# Fitting an antibody to the mixed surface of PqqD

This site on PqqD, the pyrroloquinoline quinone biosynthesis peptide chaperone from Paracoccus, posed a problem of mixed chemistry. Hydrophobic side chains lay among acids and arginines, so a binder had to cover oily surface without leaving buried charges unpaired.

Target sequence: MTDAQTLKLDPHAVPWLPRGVRLAEDKVRGMRVLLGPERAMQLDEVGDAILTSLDGRRSVAQIAGDLGARFGAPPAEVLPDVSEFLSGLIERRLVFTTPDKPWT

Starting antibody Fv: VH: EVQLVQSGAEVKKPGESLKISCKGSGYDYEEIFLAWVRQMPGKGLEWMGMIDVTYSNTRYSPSFQGQVTISADKSITTAYLQWSSLKASDTAMYYCARVTLFGAYALDYWGQGTLVTVSS VL: DIVMTQTPLSSPVTLGQPASISCRSSQSIQRFDGLSYLSWLQQRPGQPPRLLIYKVSKRASGVPDRFSGSGAGTDFTLKISRVEAEDVGVYYCMQYRGYTATFGGGTKVEIK

In silico complex, binder last:
């Protein structure tokens, strides 16, 4: 199963939004967006919650734990969802991690 | 408003190559992900794969991995579906549709379809 | 792979009467927000599909309120409260929990 092998994000890595990438509200369309260098990306509640949690200090695992508490979900279910979402953005250079490692 | 316009119908012979297109317009704030969906005559819908037009990241359904090539040209917001050697079983309607990454709006806009007929 | 199973295959209905279409997923399509990522598409004869319902119960823009979706766990239902002539077509459920979507086999709604 390719999903299990593509989930390579270190749960101890600390994710953050690089300069030029920010969250914003599109009040005209009534939606939350991630503004990047080329295009905006529309966010649903899950994406907004994950990206709002990026503070440059918490690890992926800590963020998953905090979201699990907030949403009433087991951390074992939250961590894969968070990792998959962030991995897609890391691939697009819209999220960076510390330590920074090649995505596979 | 988002619009997806596909290239016109094709009539081909087995063994010929083909590249069909899907051009998107009307985007302001979204990543442009386009999926290709096959519908064989009288049959249901089949997910073939998708591409992030901006970053050229492609994902294939296992059933279509290695069978087709999905590509994009972000300068004209266009995705492509390509066969190197068509088979009669490739006769179908091919749709493109917009996808948002993990979003609530998957397949909210559809192209008009491109009919591909492959016969000897 | 997440398999989506629809019933019935065909649903002939009298104009103005209700129709009900079932969809079952082979495994959970829920994400950590507690929502299932299940959509319903309509394909009228000779037309491309269009989105009717997303996230189980949310109507897409411009979709009449006679269309409603419901479900929990792995069992989902699309209902048309009063079938109109324009509702003839094939209806598909679709899961989109991850990067790969899968469709149900379709249910044809027709006027008898």
């Amino acid at each position: 199963m390719t999903d299990a092998q593509t989930l390579k994000l270190d749960p101890h890595a600390v994710p953050w939004l690089p300069r030029g990438v920010r969250l914003a509200e599109d009040k005209v369309r009534g939606m939350r967006v991630l503004l990047g260098p080329e295009r905006a990306m529309q966010l649903d509640e899950v994406g907004d919650a994950i990206l709002t949690s990026l503070d440059g200090r918490r690890s992926v695992a800590q963020i998953a734990g905090d979201l699990g508490a907030r949403f009433g979900a087991p951390p074992a279910e939250v961590l894969p969802d968070v990792s998959e979402f962030l991995s897609g953005l890391i691939e697009r250079r819209l999220v960076f991690t510390t330590p920074d490692k090649p995505w596979t | 408003e988002v619009q997806l316009v596909q290239s016109g119908a094709e009539v081909k012979k087995p063994g010929e190559s083909l590249k069909i297109s899907c051009k998107g317009s009307g985007y302001d704030y979204e990543e442009i992900f386009l999926a290709w969906v096959r519908q064989m005559p009288g049959k249901g819908l089949e997910w073939m794969g998708m591409i992030d037009v901006t970053y050229s990241n492609t994902r294939y359904s296992p059933s279509f991995q290695g069978q087709v090539t999905i590509s994009a040209d972000k300068s004209i917001t266009t995705a492509y579906l390509q066969w190197s050697s068509l088979k009669a079983s490739d006769t179908a309607m091919y749709y493109c549709a917009r996808v948002t990454l993990f979003g609530a709006y998957a397949l909210d806009y559809w192209g008009q379809g491109t009919l591909v007929t492959v016969s000897s | 792979d997440i398999v989506m199973t629809q019933t019935p295959l065909s649903s002939p209905v009298t104009l103005g009467q209700p129709a009900s279409i079932s969809c079952r997923s082979s495994q959970s399509i829920q994400r950590f927000d507690g929502l299932s990522y299940l959509s319903w598409l309509q394909q009228r004869p000779g037309q491309p599909p269009r989105l009717l319902i997303y996230k189980v119960s949310k109507r897409a823009s411009g979709v009449p309120d006679r269309f409603s979706g419901s479900g929990a766990g792995t069992d989902f239902t699309l209902k048309i409260s009063r079938v109109e002539a324009e509702d003839v077509g094939v209806y598909y459920c679709m899961q989109y929990r991850g990067y790969t979507a899968t469709f149900g086999g379709g249910t044809k709604v027709e006027i008898k």

All structures and binding effects here, however believable, were predicted rather than measured. Numbering is sequential along each chain and follows no antibody scheme. Antibody residues are labelled heavy or light, and the rest belong to PqqD. Each variant was built on and compared with the baseline, the best design so far.

## Light F32I

Light F32, in CDR-L1, nestled among V46, I50, L67, F71, V78 and D81, with a backbone hydrogen bond to D81. With isoleucine, the modelled interface deteriorated. No reliable pose emerged, but the shorter, branched side chain probably filled this hydrophobic pocket poorly.

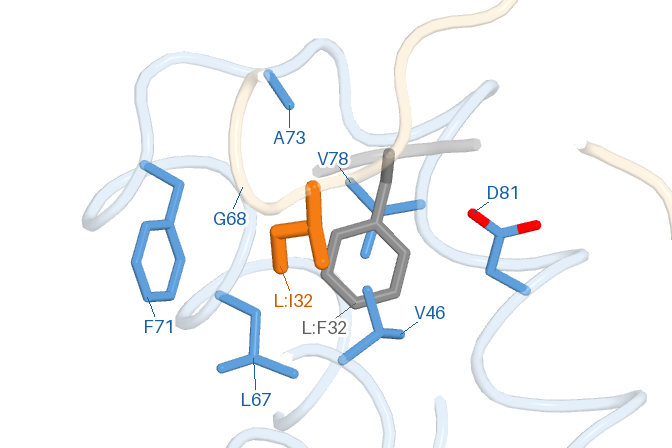
Light F32I near V46, L67 and F71, with the old side chain gray, the new one orange and target residues blue. Here and below, any dashes link polar atoms that lie close in one sampled model; the description keeps to bonds found in a majority of the models.

## Heavy F102V

Heavy F102, in CDR-H3, rested against F85. Valine left the modelled interface essentially unchanged and was not kept. It touched both F85 and D44, suggesting that a ring was dispensable here.

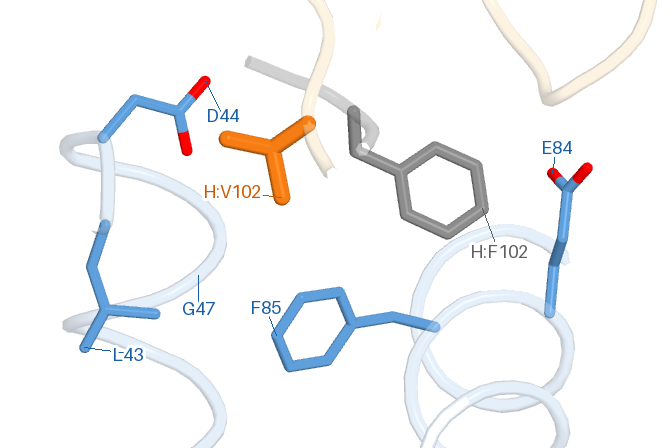
Heavy F102V beside D44 and F85.

## Light D33N

Light D33, in CDR-L1, lay against V46 and F71. The modelled interface improved with asparagine, which entered the baseline. Light N33 kept only the F71 contact, light R31 gained a salt bridge to D81, and light F32 reached A49 while losing its backbone hydrogen bond. A neutral amide may have been easier to bury beside this hydrophobic, acid-rimmed patch.

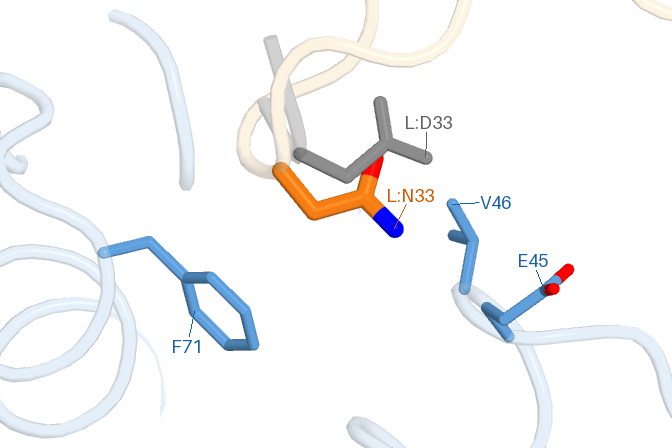
Light D33N with E45, V46 and F71.

## Light Y37L

Light Y37, in CDR-L1, hydrogen-bonded to D44 and touched V46. Leucine made little difference to the modelled interface, so tyrosine stayed. The leucine only grazed D44, but light R31 switched its salt bridge from D81 to D44, perhaps compensating.

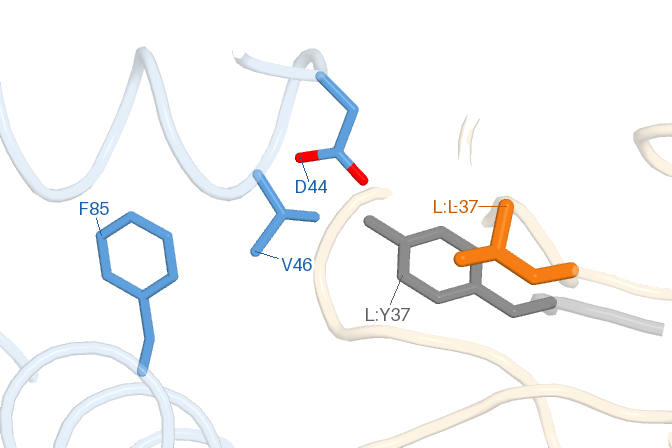
Light Y37L near D44, V46 and F85.

## Heavy Y29L/light R31Y

Heavy Y29, in CDR-H1, hydrogen-bonded to D26 and contacted R29, M31, V33 and A40. Light R31, in CDR-L1, touched V46 and paired with D81. When both were replaced, the modelled interface deteriorated. The antibody adopted a different pose, with heavy L29 on G72 and light Y31 against D44 and F85. Either lost anchor could have been responsible.

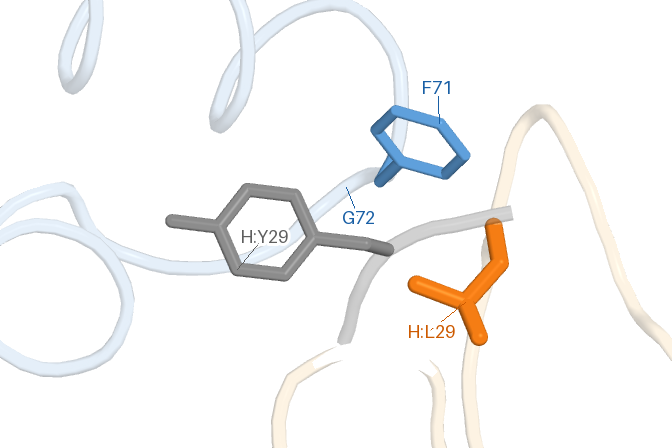
Heavy Y29L near F71 and G72, with the old binder laid onto the new pose.

## Heavy F102L/A104G

In the baseline's CDR-H3, heavy F102 contacted Q42, L43, D44, G47 and F85, while heavy A104 touched D44. Together, these mutations improved the modelled interface and were carried forward. Heavy L102 settled against M41, L43 and F85 and made a main-chain hydrogen bond with the backbone of D44, which heavy G104 scarcely touched. Reduced bulk may have let the loop seat better, though neither mutation was tested alone.

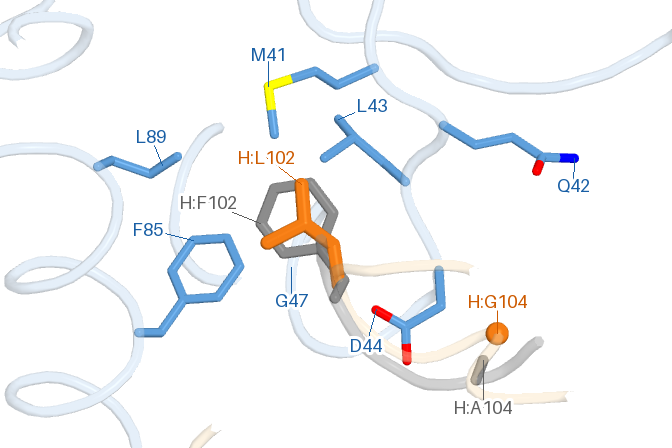
Heavy F102L/A104G among M41, L43, D44 and F85.

## Heavy Y55D

Heavy Y55, in CDR-H2, leaned on R92 and L94. With aspartate the modelled interface improved, giving a new baseline. Heavy D55 formed salt bridges with both R39 and R92, and heavy L101 gained packing against M41 and R92. Matching the two arginines' charge was probably worth more than covering them with a ring.

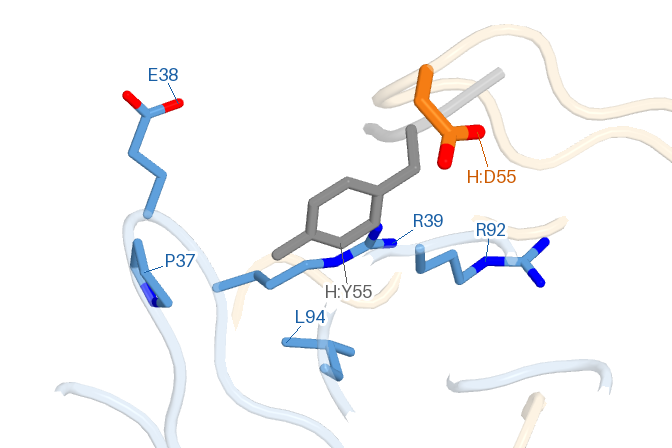
Heavy Y55D beside R39, R92 and L94.

## Light G98N

Light G98, in CDR-L3, only brushed E84. Asparagine improved the modelled interface and was retained, although it too hardly reached E84. Elsewhere, heavy Y105 gained a hydrogen bond to Q42 and some packing disappeared. These contacts offered no clear explanation.

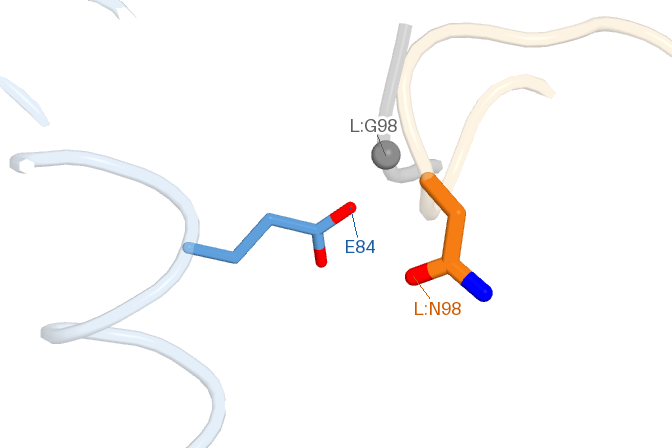
Light G98N with E84.

## Heavy G103I/light Y99N

Heavy G103, in CDR-H3, skimmed Q42, L43 and D44, while light Y99, in CDR-L3, lay against E84. In this variant the modelled interface deteriorated. Light N99 hydrogen-bonded to E84, but heavy I103 found no stable contact, and heavy Y29 lost its bond to D26. Added bulk in CDR-H3 may have disturbed the fit, though this pair could not separate the two effects.

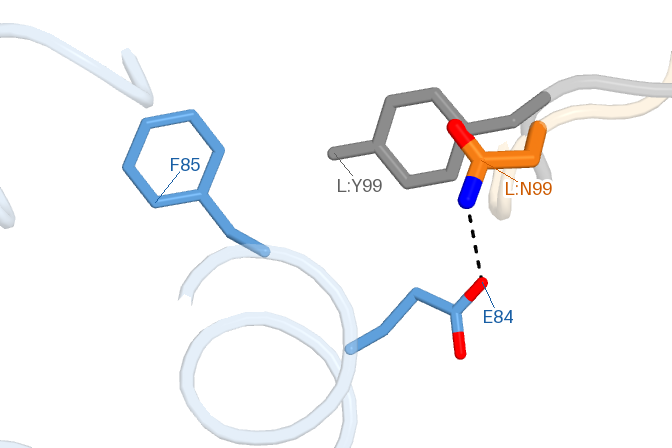
Light Y99N near E84 and F85.

## Light N33Y

Light N33 touched only F71. The modelled interface deteriorated on changing it to tyrosine, even though the ring spread across E45, V46, A49 and F71. Light R31 lost contact with V46, as did heavy E31 with Q42, so the extra local packing may have come at the expense of the wider fit.

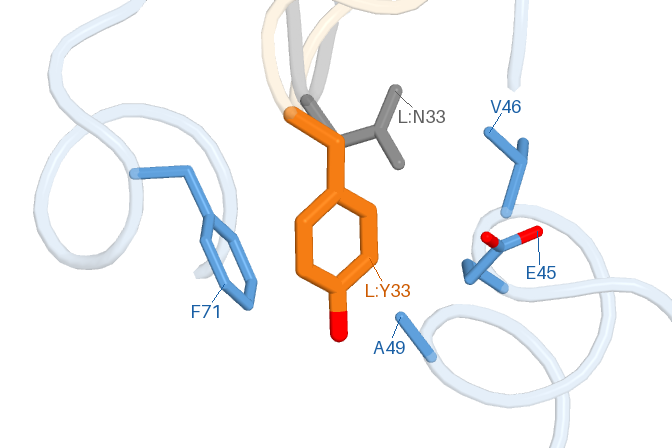
Light N33Y with E45, V46, A49 and F71.

## Heavy T100L/L102F

In CDR-H3, heavy T100 barely reached Q42, whereas heavy L102 contacted M41, L43, F85 and L89 and bonded to the D44 backbone. The modelled interface held roughly steady, and the baseline stood. Heavy L100 remained peripheral, and heavy F102 lost L43 but preserved the other contacts, which apparently sufficed.

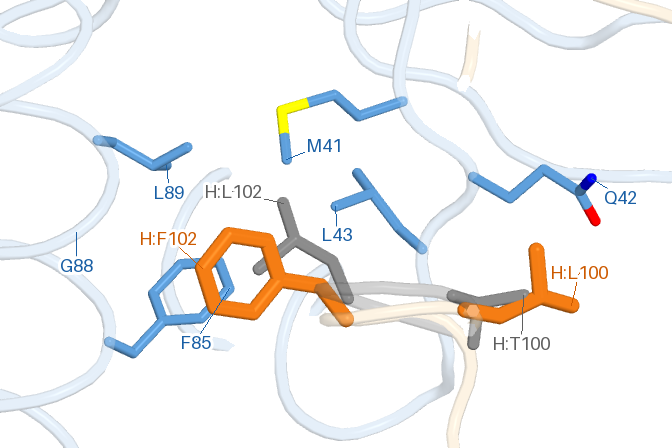
Heavy T100L/L102F around M41, Q42, F85 and L89.

## Heavy L101P

Heavy L101, in CDR-H3, rested on M41. Proline had no appreciable effect on the modelled interface and was not adopted. The M41 contact faded while heavy N57 gained a hydrogen bond to R92, suggesting that the lost packing was minor or offset.

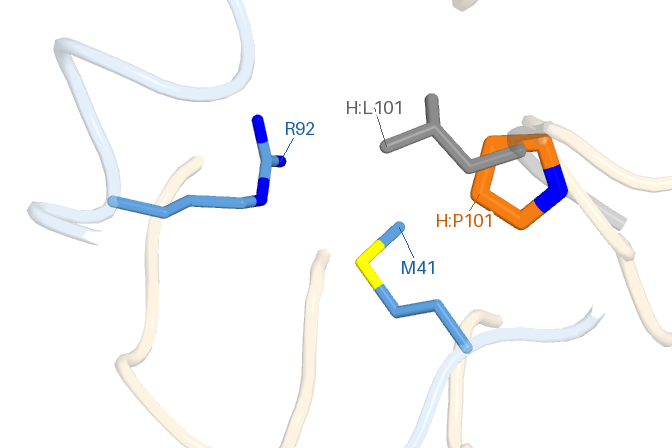
Heavy L101P near M41 and R92.

## Heavy G103I

Heavy G103, at the fringe of Q42, L43 and D44, was now mutated alone. The modelled interface deteriorated. Isoleucine had no consistent partner, and heavy Y29 lost its D26 hydrogen bond and its packing on V33 and A40. Glycine probably allowed a close approach or backbone shape that a branched residue could not.

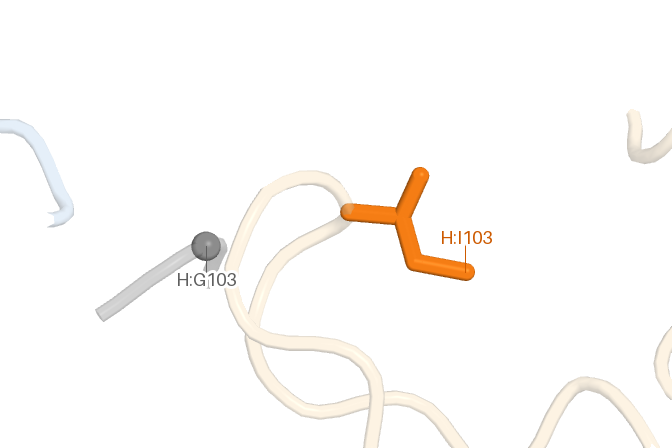
Heavy G103I, with the old binder laid onto the new pose.

## Light R31N

Light R31 lay against V46 and formed a salt bridge with D81. Asparagine caused the modelled interface to deteriorate. It kept V46 but lost D81, and heavy D55 also lost its bridge to R92. A short, neutral amide presumably lacked the reach and charge that this acidic rim favored.

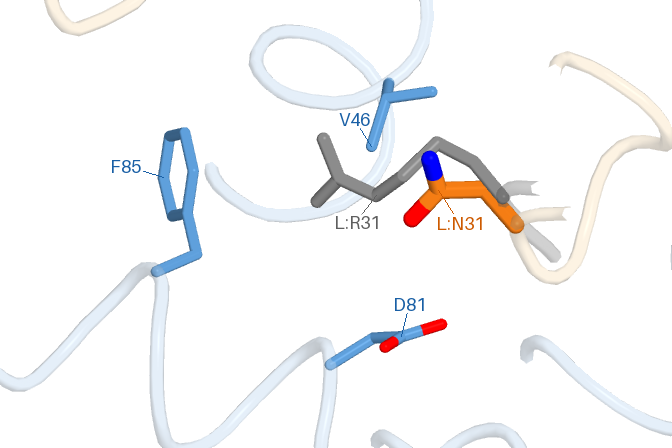
Light R31N beside V46, D81 and F85.

## Light F32W

Light F32 still occupied the pocket lined by V46, I50, L67, F71 and V78. With tryptophan there, the modelled interface deteriorated. The larger ring kept those contacts and hydrogen-bonded to D81, but light Y37 shifted its hydrogen bond from D44 to E45, and heavy Y105 lost its bond to Q42. Accommodating the indole may have displaced the surrounding loops.

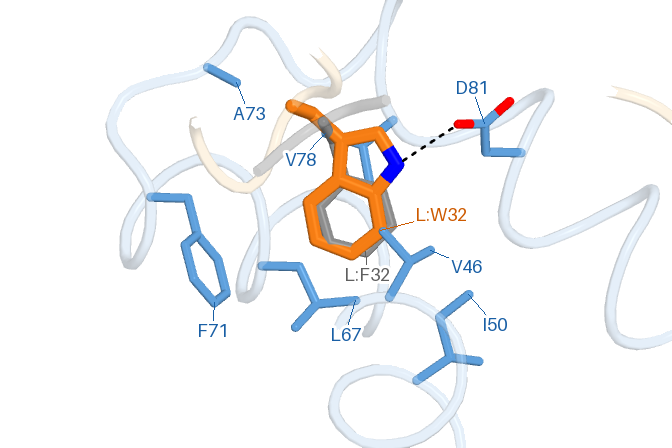
Light F32W among V46, I50, L67, F71, V78 and D81.

## Heavy D28E

Heavy D28, in CDR-H1, made a salt bridge with R29. The modelled interface was much the same with glutamate, so aspartate remained. Heavy E28 touched R29 without the bridge, while heavy R59 gained one to E84, possibly balancing the loss.

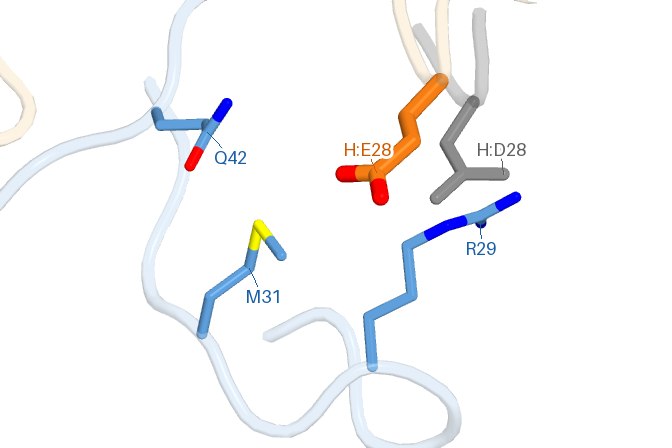
Heavy D28E near R29, M31 and Q42.

## Heavy L102F/G103I

Heavy L102 sat against M41, L43, F85 and L89 and bonded to the D44 backbone, which put heavy G103 just within reach of Q42, L43 and D44. After the double mutation, the modelled interface deteriorated. Heavy F102 kept only M41 and L89, and although heavy I103 touched D44, light K55 lost its salt bridge there. Isoleucine was the likelier cause, since it had been unfavorable alone and phenylalanine had been tolerated in another pairing.

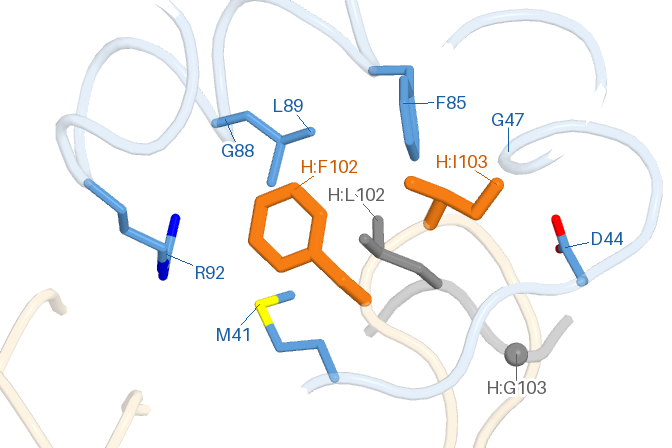
Heavy L102F/G103I with M41, D44, F85 and L89.

## The resulting design

The best design carried heavy Y55D/F102L/A104G and light D33N/G98N. Its modelled interface had improved greatly over the start and was predicted with confidence.

Final sequence: VH: EVQLVQSGAEVKKPGESLKISCKGSGYDYEEIFLAWVRQMPGKGLEWMGMIDVTDSNTRYSPSFQGQVTISADKSITTAYLQWSSLKASDTAMYYCARVTLLGGYALDYWGQGTLVTVSS VL: DIVMTQTPLSSPVTLGQPASISCRSSQSIQRFNGLSYLSWLQQRPGQPPRLLIYKVSKRASGVPDRFSGSGAGTDFTLKISRVEAEDVGVYYCMQYRNYTATFGGGTKVEIK

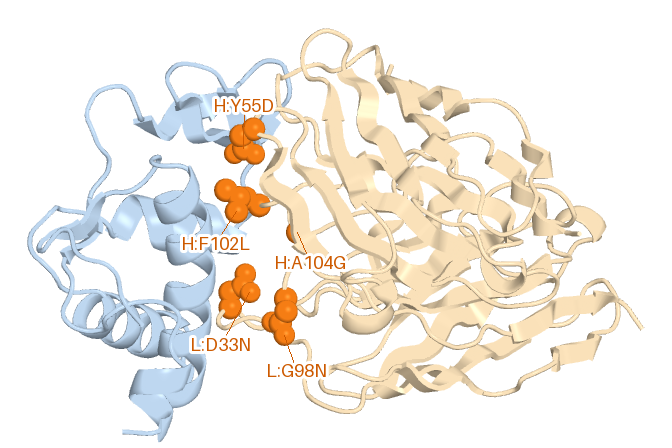
The whole final complex, with PqqD pale blue, the antibody pale orange and side chains that differ from the start as orange spheres.

## What PqqD asked of a binder

The predictions favored two hydrophobic anchors. Light F32 suited the pocket around V46, L67 and F71 better than isoleucine or tryptophan did. Heavy L102 covered M41, L43, F85 and L89 while bonding to the D44 backbone. That position tolerated other nonpolar side chains, but the best version was leucine followed by two glycines.

Around these anchors, the models preferred complementary charge: acidic heavy D52 and D55 facing R39 and R92, and basic light R31 facing D81. Small, neutral asparagine suited light position 33, and asparagine also helped at light 98 for unclear reasons. Heavy Y29 supplied a ring and hydroxyl near D26, although its contribution was never isolated.

The predictions argued against isoleucine at heavy 103, an acid or a large ring at light 33, and removing the long, positive side chain at light 31. Extra contacts from a bulkier residue were a poor bargain when other parts of the modelled interface lost theirs.